# Fitting a nanobody to a yeast elongation factor domain

A cysteine sits among the leucines and phenylalanines on one face of our target, the GST C-terminal domain of a putative elongation factor 1 gamma homolog from Saccharomyces cerevisiae. Here we follow a nanobody as it is edited against that face.

Target sequence: DFKTRADILRWESLSNSDFLNEVCEVFFPLIGVKPYNATEFKAARENVDTIVSLYEKRLKKQQYLVCDDHETLADLISAAAFSLGFISFFDETWRSKHPEVTRWFNRVIKSRFFEGEFESFKMCETEMQPIK

Starting nanobody: ELQLVESGGGLVQAGGSLTVSCAASGDTAGIIAIGWSRQAPGKERELVAEIILFLLRLYADTVKGRFTISRDNAKNTLYLQMNSLKPEDTAMYYCAAVQHGRGGNYLHWGQGTQVTVSG

Here is the predicted structure of the unmutated complex.
């Protein structure tokens, strides 16, 4: 229905623009794809956590971002963006502070849409440090 | 191990178009992100375009609207279509992939393909 479609678009937009941009500003320096800048890196880290709080709050109320009982495209797109964090800086300490997002992520990556791409996926144990 | 080989670089006139390719071979499972970076002489390497989990596409502001990244999963080949080329696009173009599940050595680079845009 209209509300469901509007919710899908809302969460897709957040994940595909604001969240992805900030996650990449942390991720790419961590893996050496772009140069490290301490000021930009710190700001991006803070922005990521601010945006994640919106996901954590939503996922306390329901199993998926739009629906309670099944995934939508919103979950798949969002999980793709989150995967960059989980391999590099959403470490064990971070995950303990964001249990609903972590539980949700583990659920969504088992989706048939991903066709087993996540079977060997391992979350980082300790946050990576940028090469200065 | 994962091997990335770029091809399709060359000389092209300003305003022209060129497609570069990156063939992935060997251990190709678990690629969660793959894309293009470029480096001009005397400049730092910069990200050009990236595909994350075949869903999300990200472009540098300097190439938005002119470059299109795409991936053929059946052929394990990544493409960068470059239109409306400018002399400033002259650089060595590198394919890079992030592969997870391999014990921490997750970033892989190709050797690059040269793109030269004459004005």
């Amino acid at each position: 229905d209209f509300k469901t479609r509007a919710d899908i678009l809302r969460w897709e937009s957040l994940s595909n623009s604001d969240f992805l941009n900030e996650v990449c500003e942390v991720f790419f320096p961590l893996i050496g794809v772009k140069p490290y800048n301490a000021t930009e890196f710190k700001a991006a880290r803070e922005n990521v956590d601010t945006i994640v709080s919106l996901y954590e709050k939503r996922l306390k109320k329901q199993q998926y971002l739009v629906c309670d009982d099944h995934e939508t495209l919103a979950d798949l797109i969002s999980a793709a963006a989150f995967s960059l964090g989980f391999i590099s800086f959403f470490d064990e300490t971070w995950r303990s502070k964001h249990p609903e997002v972590t539980r949700w992520f583990n659920r969504v990556i088992k989706s048939r849409f991903f066709e087993g791409e996540f079977e060997s996926f391992k979350m980082c144990e300790t946050e990576m440090q940028p090469i200065k | 191990e994962l091997q990335l080989v770029e091809s399709g670089g060359g000389l092209v006139q300003a305003g022209g178009s060129l497609t570069v390719s990156c063939a992935a071979s060997g251990d190709t499972a678990g690629i969660i992100a793959i894309g293009w970076s470029r480096q001009a002489p005397g400049k730092e390497r910069e990200l050009v375009a990236e595909i994350i989990l075949f869903l999300l596409r990200l472009y540098a502001d300097t190439v938005k609207g002119r470059f299109t990244i795409s991936r053929d999963n059946a052929k394990n080949t990544l493409y960068l279509q470059m239109n409306s080329l400018k002399p400033e696009d002259t650089a060595m173009y590198y394919c890079a992939a992030v592969q997870h599940g391999r014990g921490g050595n997750y970033l892989h680079w190709g050797q690059g393909t040269q793109v030269t845009v004459s004005g």

Every structure and outcome below comes from computation, with no affinity measured. A script picks the edits and applies them to the best design so far, the incumbent. Residues are numbered sequentially along each chain, without an antibody numbering scheme.

## Ile31Thr + Leu58Phe

Ile31Thr + Leu58Phe gives a far better predicted binder than the starting design. In CDR2, the old leucine lies against target Leu20 and Cys24, while the new phenylalanine meets Asn21 and Cys24. Binder position 31, in CDR1, only grazes target Glu117 either way.

A broad ring may cover this helix better, and threonine may suit a mostly exposed spot, but their contributions cannot be separated. Both edits carry forward.

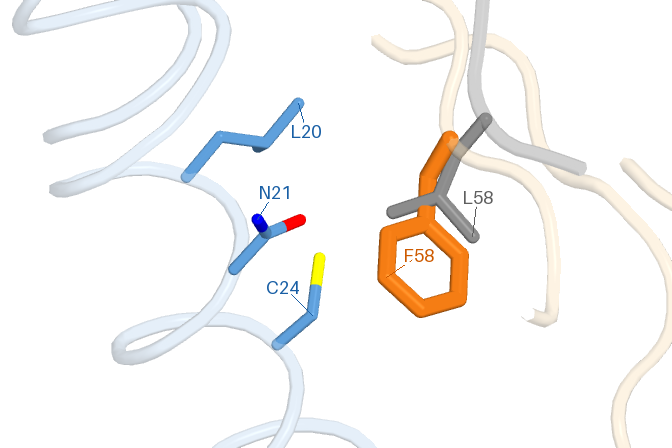
Leu58Phe, with the old side chain in gray, the new one in orange, and target Leu20, Asn21 and Cys24 in blue. In every panel, a dashed line is a polar contact in that particular model; the text counts only contacts that most of the models share.

## Leu55Met + Leu56Lys

The predicted effect of Leu55Met + Leu56Lys is strongly negative. The incumbent's Leu56, in CDR2, nestles among target Asn16, Leu20, Ile77, Ala80 and Ala81. Lysine keeps only Asn16, to which it hydrogen-bonds. Binder residue 55 leaves target Leu76, Ala80, Phe113 and Phe114 and takes over much of the vacated space. This shuffle suggests that the largely nonpolar pocket accepts a charge poorly.

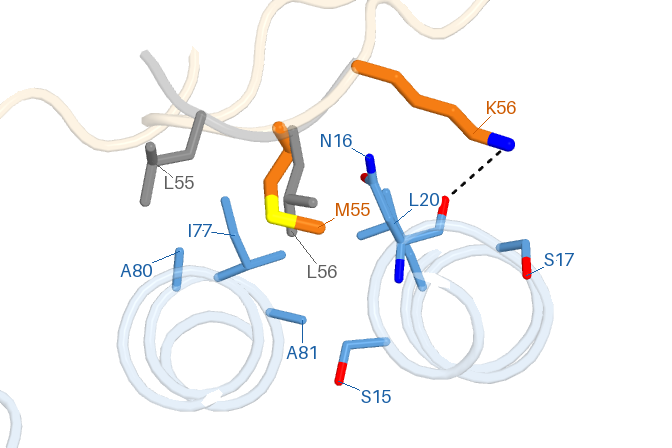
Leu55Met and Leu56Lys near target Asn16, Leu20, Ile77, Ala80 and Ala81.

## Gly30Ser + Leu56Asn

With Gly30Ser + Leu56Asn, the nanobody is a much poorer predicted binder. It cannot be placed reliably on the target, so its new contacts are unknown. Since binder Gly30 in CDR1 only brushes target Glu117, putting a polar amide in the leucine's pocket is the likelier cause, though unproven.

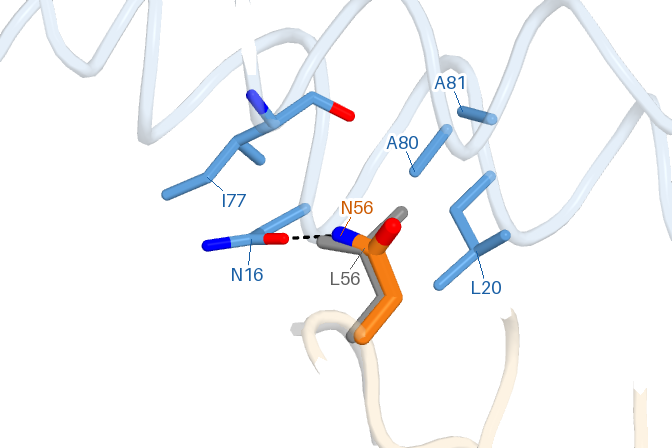
Leu56Asn with target Asn16, Leu20, Ile77, Ala80 and Ala81.

## Arg57Lys + Phe58Leu

Arg57Lys + Phe58Leu has a large negative predicted effect. The nanobody docks differently: its residue 58 trades target Asn21 and Cys24 for Leu73, and its residue 57 moves from the fringe of target Asn16 and Leu20 to that of Phe113 and Glu115. The result fits a preference for phenylalanine at 58, although the lysine may also contribute.

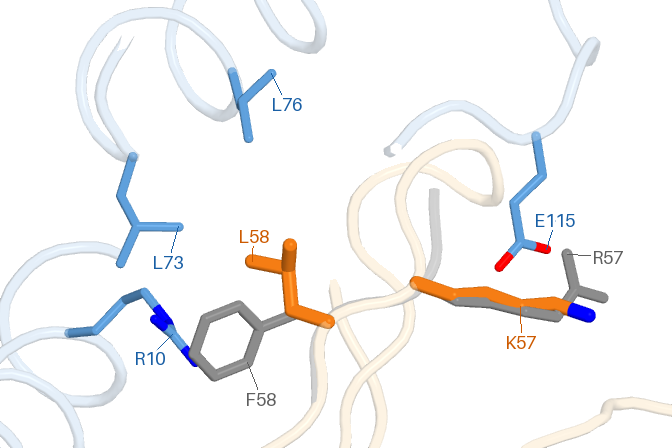
Arg57Lys and Phe58Leu, with the old binder laid onto the new pose, near target Arg10, Leu73, Leu76 and Glu115.

## Leu53Met + Gly101Ser

For Leu53Met + Gly101Ser, the predicted effect is positive. The CDR2 methionine keeps leucine's contacts with target Ala80 and Phe118 and adds Glu117, perhaps because its flexible chain reaches farther. In CDR3, residue 101 still only skims target Ser120.

Next door, binder His100 moves its hydrogen bond from the backbone of target Glu117 to that of Lys122, and settles against Ile87 and Lys122. Either edit could drive this adjustment, and both join the incumbent.

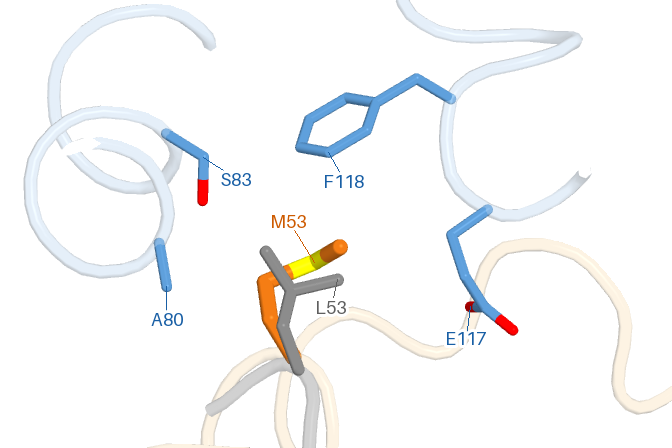
Leu53Met beside target Ala80, Ser83, Glu117 and Phe118.

## Arg102Lys + Leu107Tyr

The mutant Arg102Lys + Leu107Tyr is a far poorer predicted binder than the new incumbent. In CDR3, Arg102 rests on target Ser120 and shares a backbone-to-backbone hydrogen bond with it, which the lysine loses. Binder Leu107 covers target Ile31, Gly32 and Val33, whereas tyrosine misses Gly32. A loosened loop or an oversized ring could be responsible.

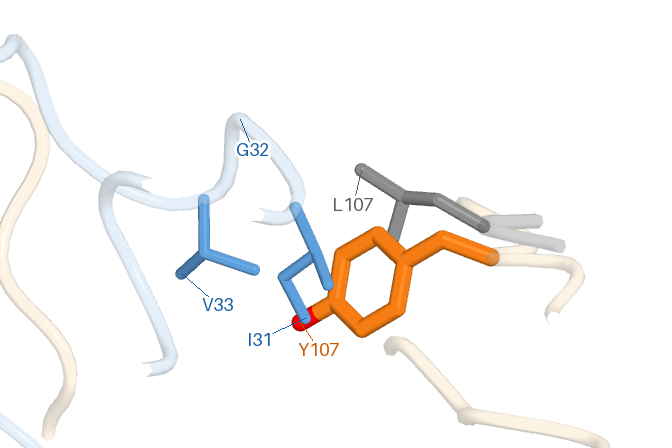
Leu107Tyr against target Ile31, Gly32 and Val33.

## Leu55Tyr + Phe58His

Leu55Tyr + Phe58His has a negative predicted effect. Tyrosine retains target Ile77 and Phe113, adds Phe114 and hydrogen-bonds to the Leu76 backbone. Histidine retains target Cys24, adds Leu20 and hydrogen-bonds to Asn21. However, binder Phe54 loses target Phe113 and Phe114. The new bonds may not repay that loss and the cost of taking polar groups out of water.

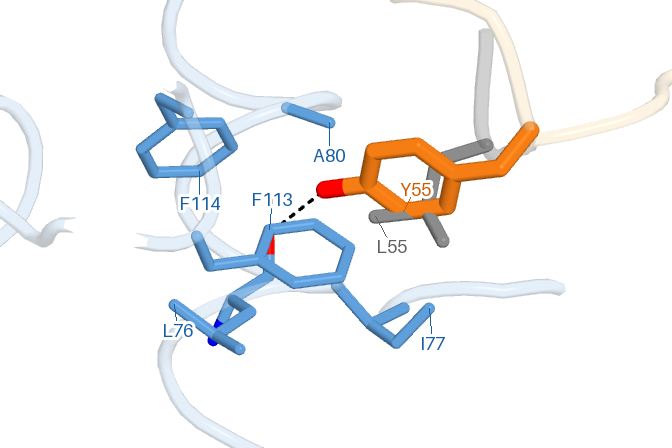
Leu55Tyr among target Leu76, Ile77, Ala80, Phe113 and Phe114.

## Ile52Leu + Asn105Ser

Combining Ile52Leu + Asn105Ser yields a much poorer predicted binder. CDR2 residue 52 stays on target Leu84 but exchanges Leu20 for Phe27 and Phe28. In CDR3, Asn105 touches target Ile31 and Ile87 and hydrogen-bonds to the Ile87 backbone. Serine gives all this up and merely grazes target Met128. Altered branching at 52 and shorter reach at 105 are both plausible causes.

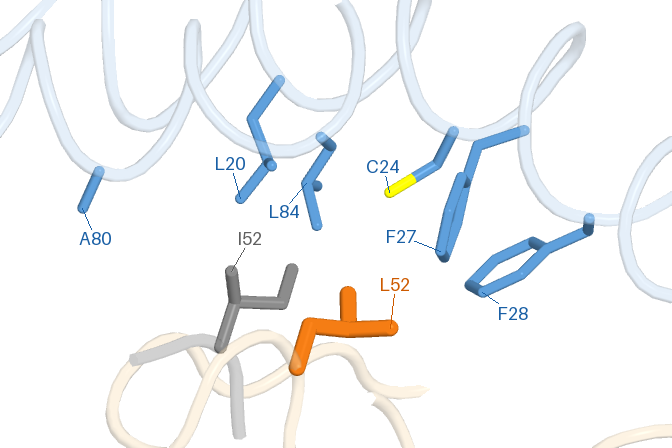
Ile52Leu with target Leu20, Phe27, Phe28 and Leu84.

## Ile32Thr + Ser101Arg

The predicted effect of Ile32Thr + Ser101Arg is about neutral, so the incumbent stays. Ile32 in CDR1 contacts target Ser83, Leu84 and Ile87, and threonine keeps only Ile87. Arginine, like serine, hardly reaches target Ser120. Both positions appear to have some latitude, unless the edits offset each other.

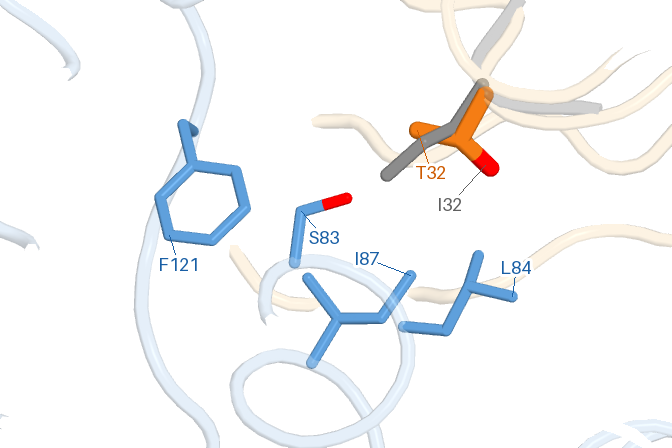
Ile32Thr near target Ser83, Leu84, Ile87 and Phe121.

## Phe54Glu + Leu55Ile

Phe54Glu + Leu55Ile makes a poorer predicted binder. The CDR2 phenylalanine leans on target Phe113, Phe114 and Glu117, while glutamate finds no stable partner. An acid is probably ill suited to two aromatic rings and another acid. Isoleucine preserves the contacts with target Ile77 and Phe113 and adds Leu76.

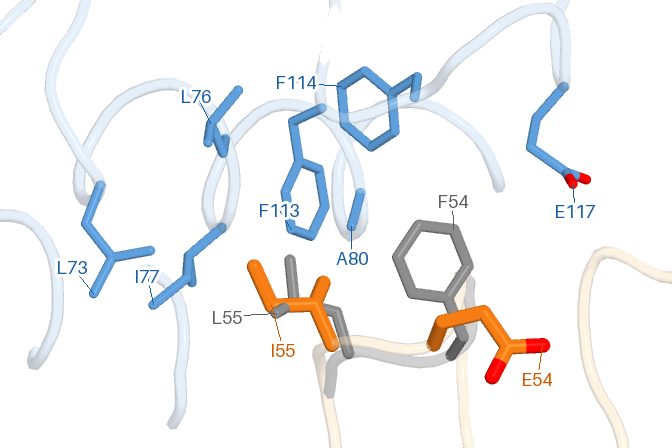
Phe54Glu and Leu55Ile beside target Leu76, Ile77, Phe113, Phe114 and Glu117.

## Ile32His + Leu55Ile

For Ile32His + Leu55Ile, the predicted effect is negative. Histidine hydrogen-bonds to target Ser83 and reaches Phe121, but lets go of Leu84 and Ile87. Isoleucine again adds target Leu76. Meanwhile, binder His100 swaps its hydrogen bond to target Lys122 for bonds to Glu117 and Ser120. The bulkier residue 32 may disturb CDR3, or isoleucine at 55 may carry its own cost.

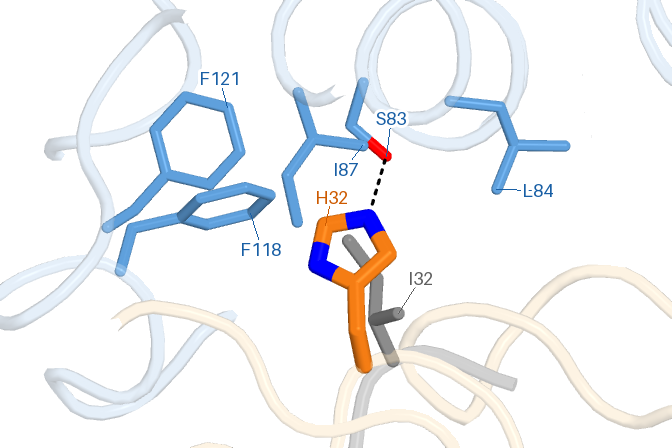
Ile32His among target Ser83, Leu84, Ile87, Phe118 and Phe121.

## Phe54Gly + Ser101Gly

The Phe54Gly + Ser101Gly mutant is a poorer predicted binder. Without a side chain, binder position 54 loses target Phe113, Phe114 and Glu117. Position 101 remains peripheral, now near target Lys122 instead of Ser120. Lost aromatic packing is a reasonable explanation, though two glycines could also make the loops floppier.

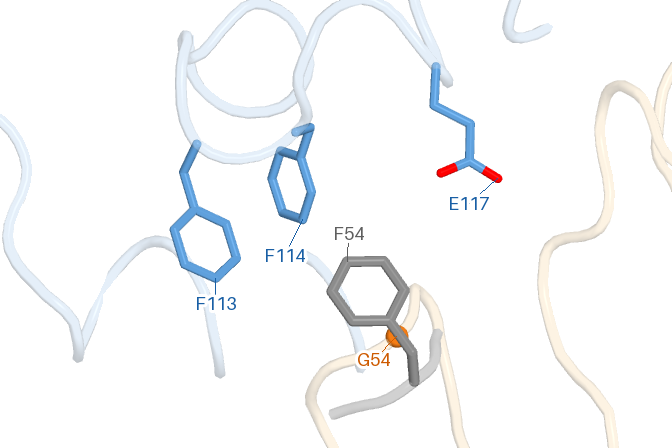
Phe54Gly facing target Phe113, Phe114 and Glu117.

## Phe54Val + Leu56Phe

Phe54Val + Leu56Phe has a strongly negative predicted effect. Valine holds none of the old ring's contacts, suggesting that position 54 needs reach as well as hydrophobicity. Phenylalanine at 56 has the same target neighbors as leucine, yet binder Ile32 loses target Ser83 and Leu84, and binder Ile52 loses target Leu20. Extra bulk in the pocket may be shifting the surrounding fit.

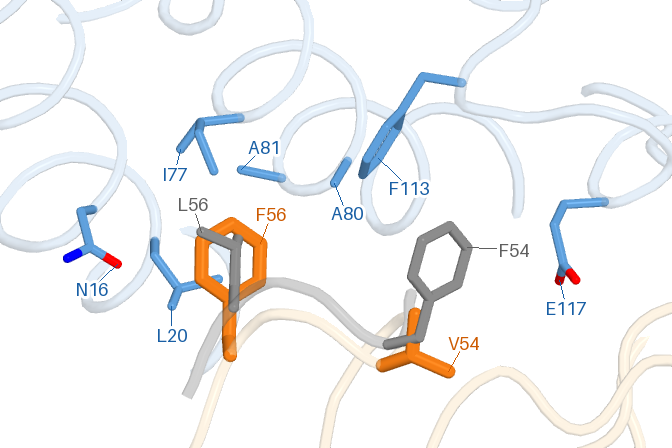
Phe54Val and Leu56Phe with target Asn16, Leu20, Ile77, Ala80, Ala81 and Phe113.

## Phe58Ala + Leu107Gln

With Phe58Ala + Leu107Gln, the design is a far poorer predicted binder. No dependable docking arrangement emerges. Alanine removes the ring that covers target Cys24, and glutamine puts a polar group where leucine meets target Ile31, Gly32 and Val33. Weakening two nonpolar contacts together may be more than the interface can bear.

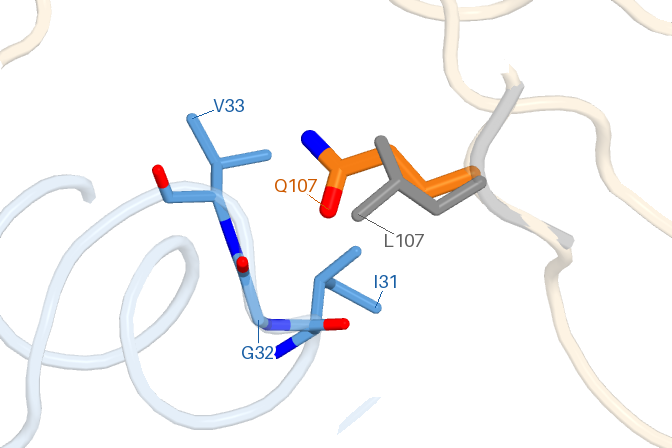
Leu107Gln, with the mutant laid onto the earlier design's pose, near target Ile31, Gly32 and Val33.

## Val98Ile + His100Tyr

The predicted effect of Val98Ile + His100Tyr, both in CDR3, is sharply negative. Isoleucine keeps target Phe27 and Ile31 and adds Val33. Tyrosine keeps target Ile87 and Phe121 and adds Ser120, but lacks histidine's bond to the Lys122 backbone. Binder Arg102 and Asn105 also lose their hydrogen bonds to the target backbone, so the larger side chains may push the loop out of alignment.

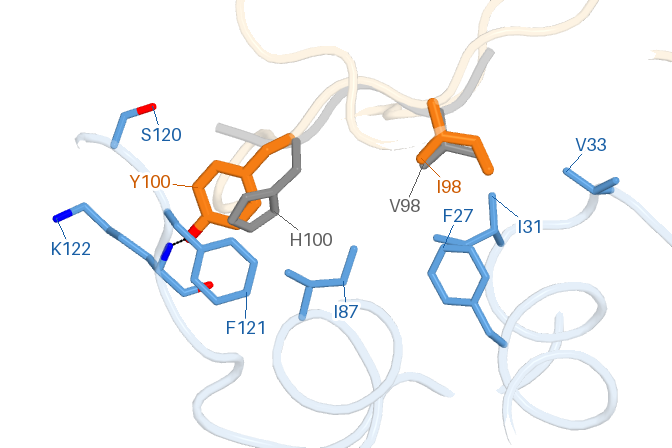
Val98Ile and His100Tyr near target Phe27, Ile31, Ile87, Phe121 and Lys122.

## Ile31Thr + Leu53Met + Leu58Phe + Gly101Ser

The best design overall carries these four edits. It is a far better predicted binder than the start, and its interface is modelled with confidence.

Final nanobody: ELQLVESGGGLVQAGGSLTVSCAASGDTAGTIAIGWSRQAPGKERELVAEIIMFLLRFYADTVKGRFTISRDNAKNTLYLQMNSLKPEDTAMYYCAAVQHSRGGNYLHWGQGTQVTVSG

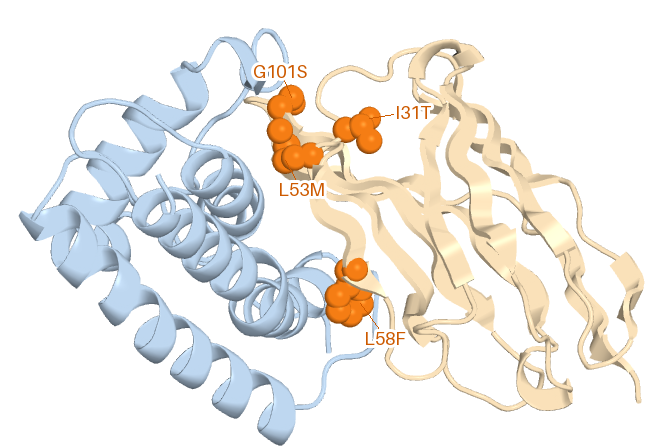
The final complex, with the target in pale blue, the binder in pale orange and the side chains that differ from the start as orange spheres.

## What this target wants

The predictions favor a hydrophobic CDR2 with carefully sized side chains. That means leucine at binder position 56 for the pocket around target Leu20 and Ala80, phenylalanine at 54 for target Phe113 and Phe114, and phenylalanine at 58 over target Cys24. Binder Ile52, Met53 and Leu55 fill out the patch.

In CDR3, they favor Val98 and Leu107 against the nonpolar stretch around target Ile31. Binder His100, Arg102 and Asn105 supply hydrogen bonds to the target backbone at Lys122, Ser120 and Ile87, respectively. Binder positions 31 and 101 make little contact and look more forgiving.

Because the edits come in pairs, each single-position preference is an inference. Still, the predictions argue against polar residues at 56, losing the ring at 54 or 58, and adding bulk that disturbs CDR3's hydrogen bonds, even when a substitution looks conservative or adds contacts of its own.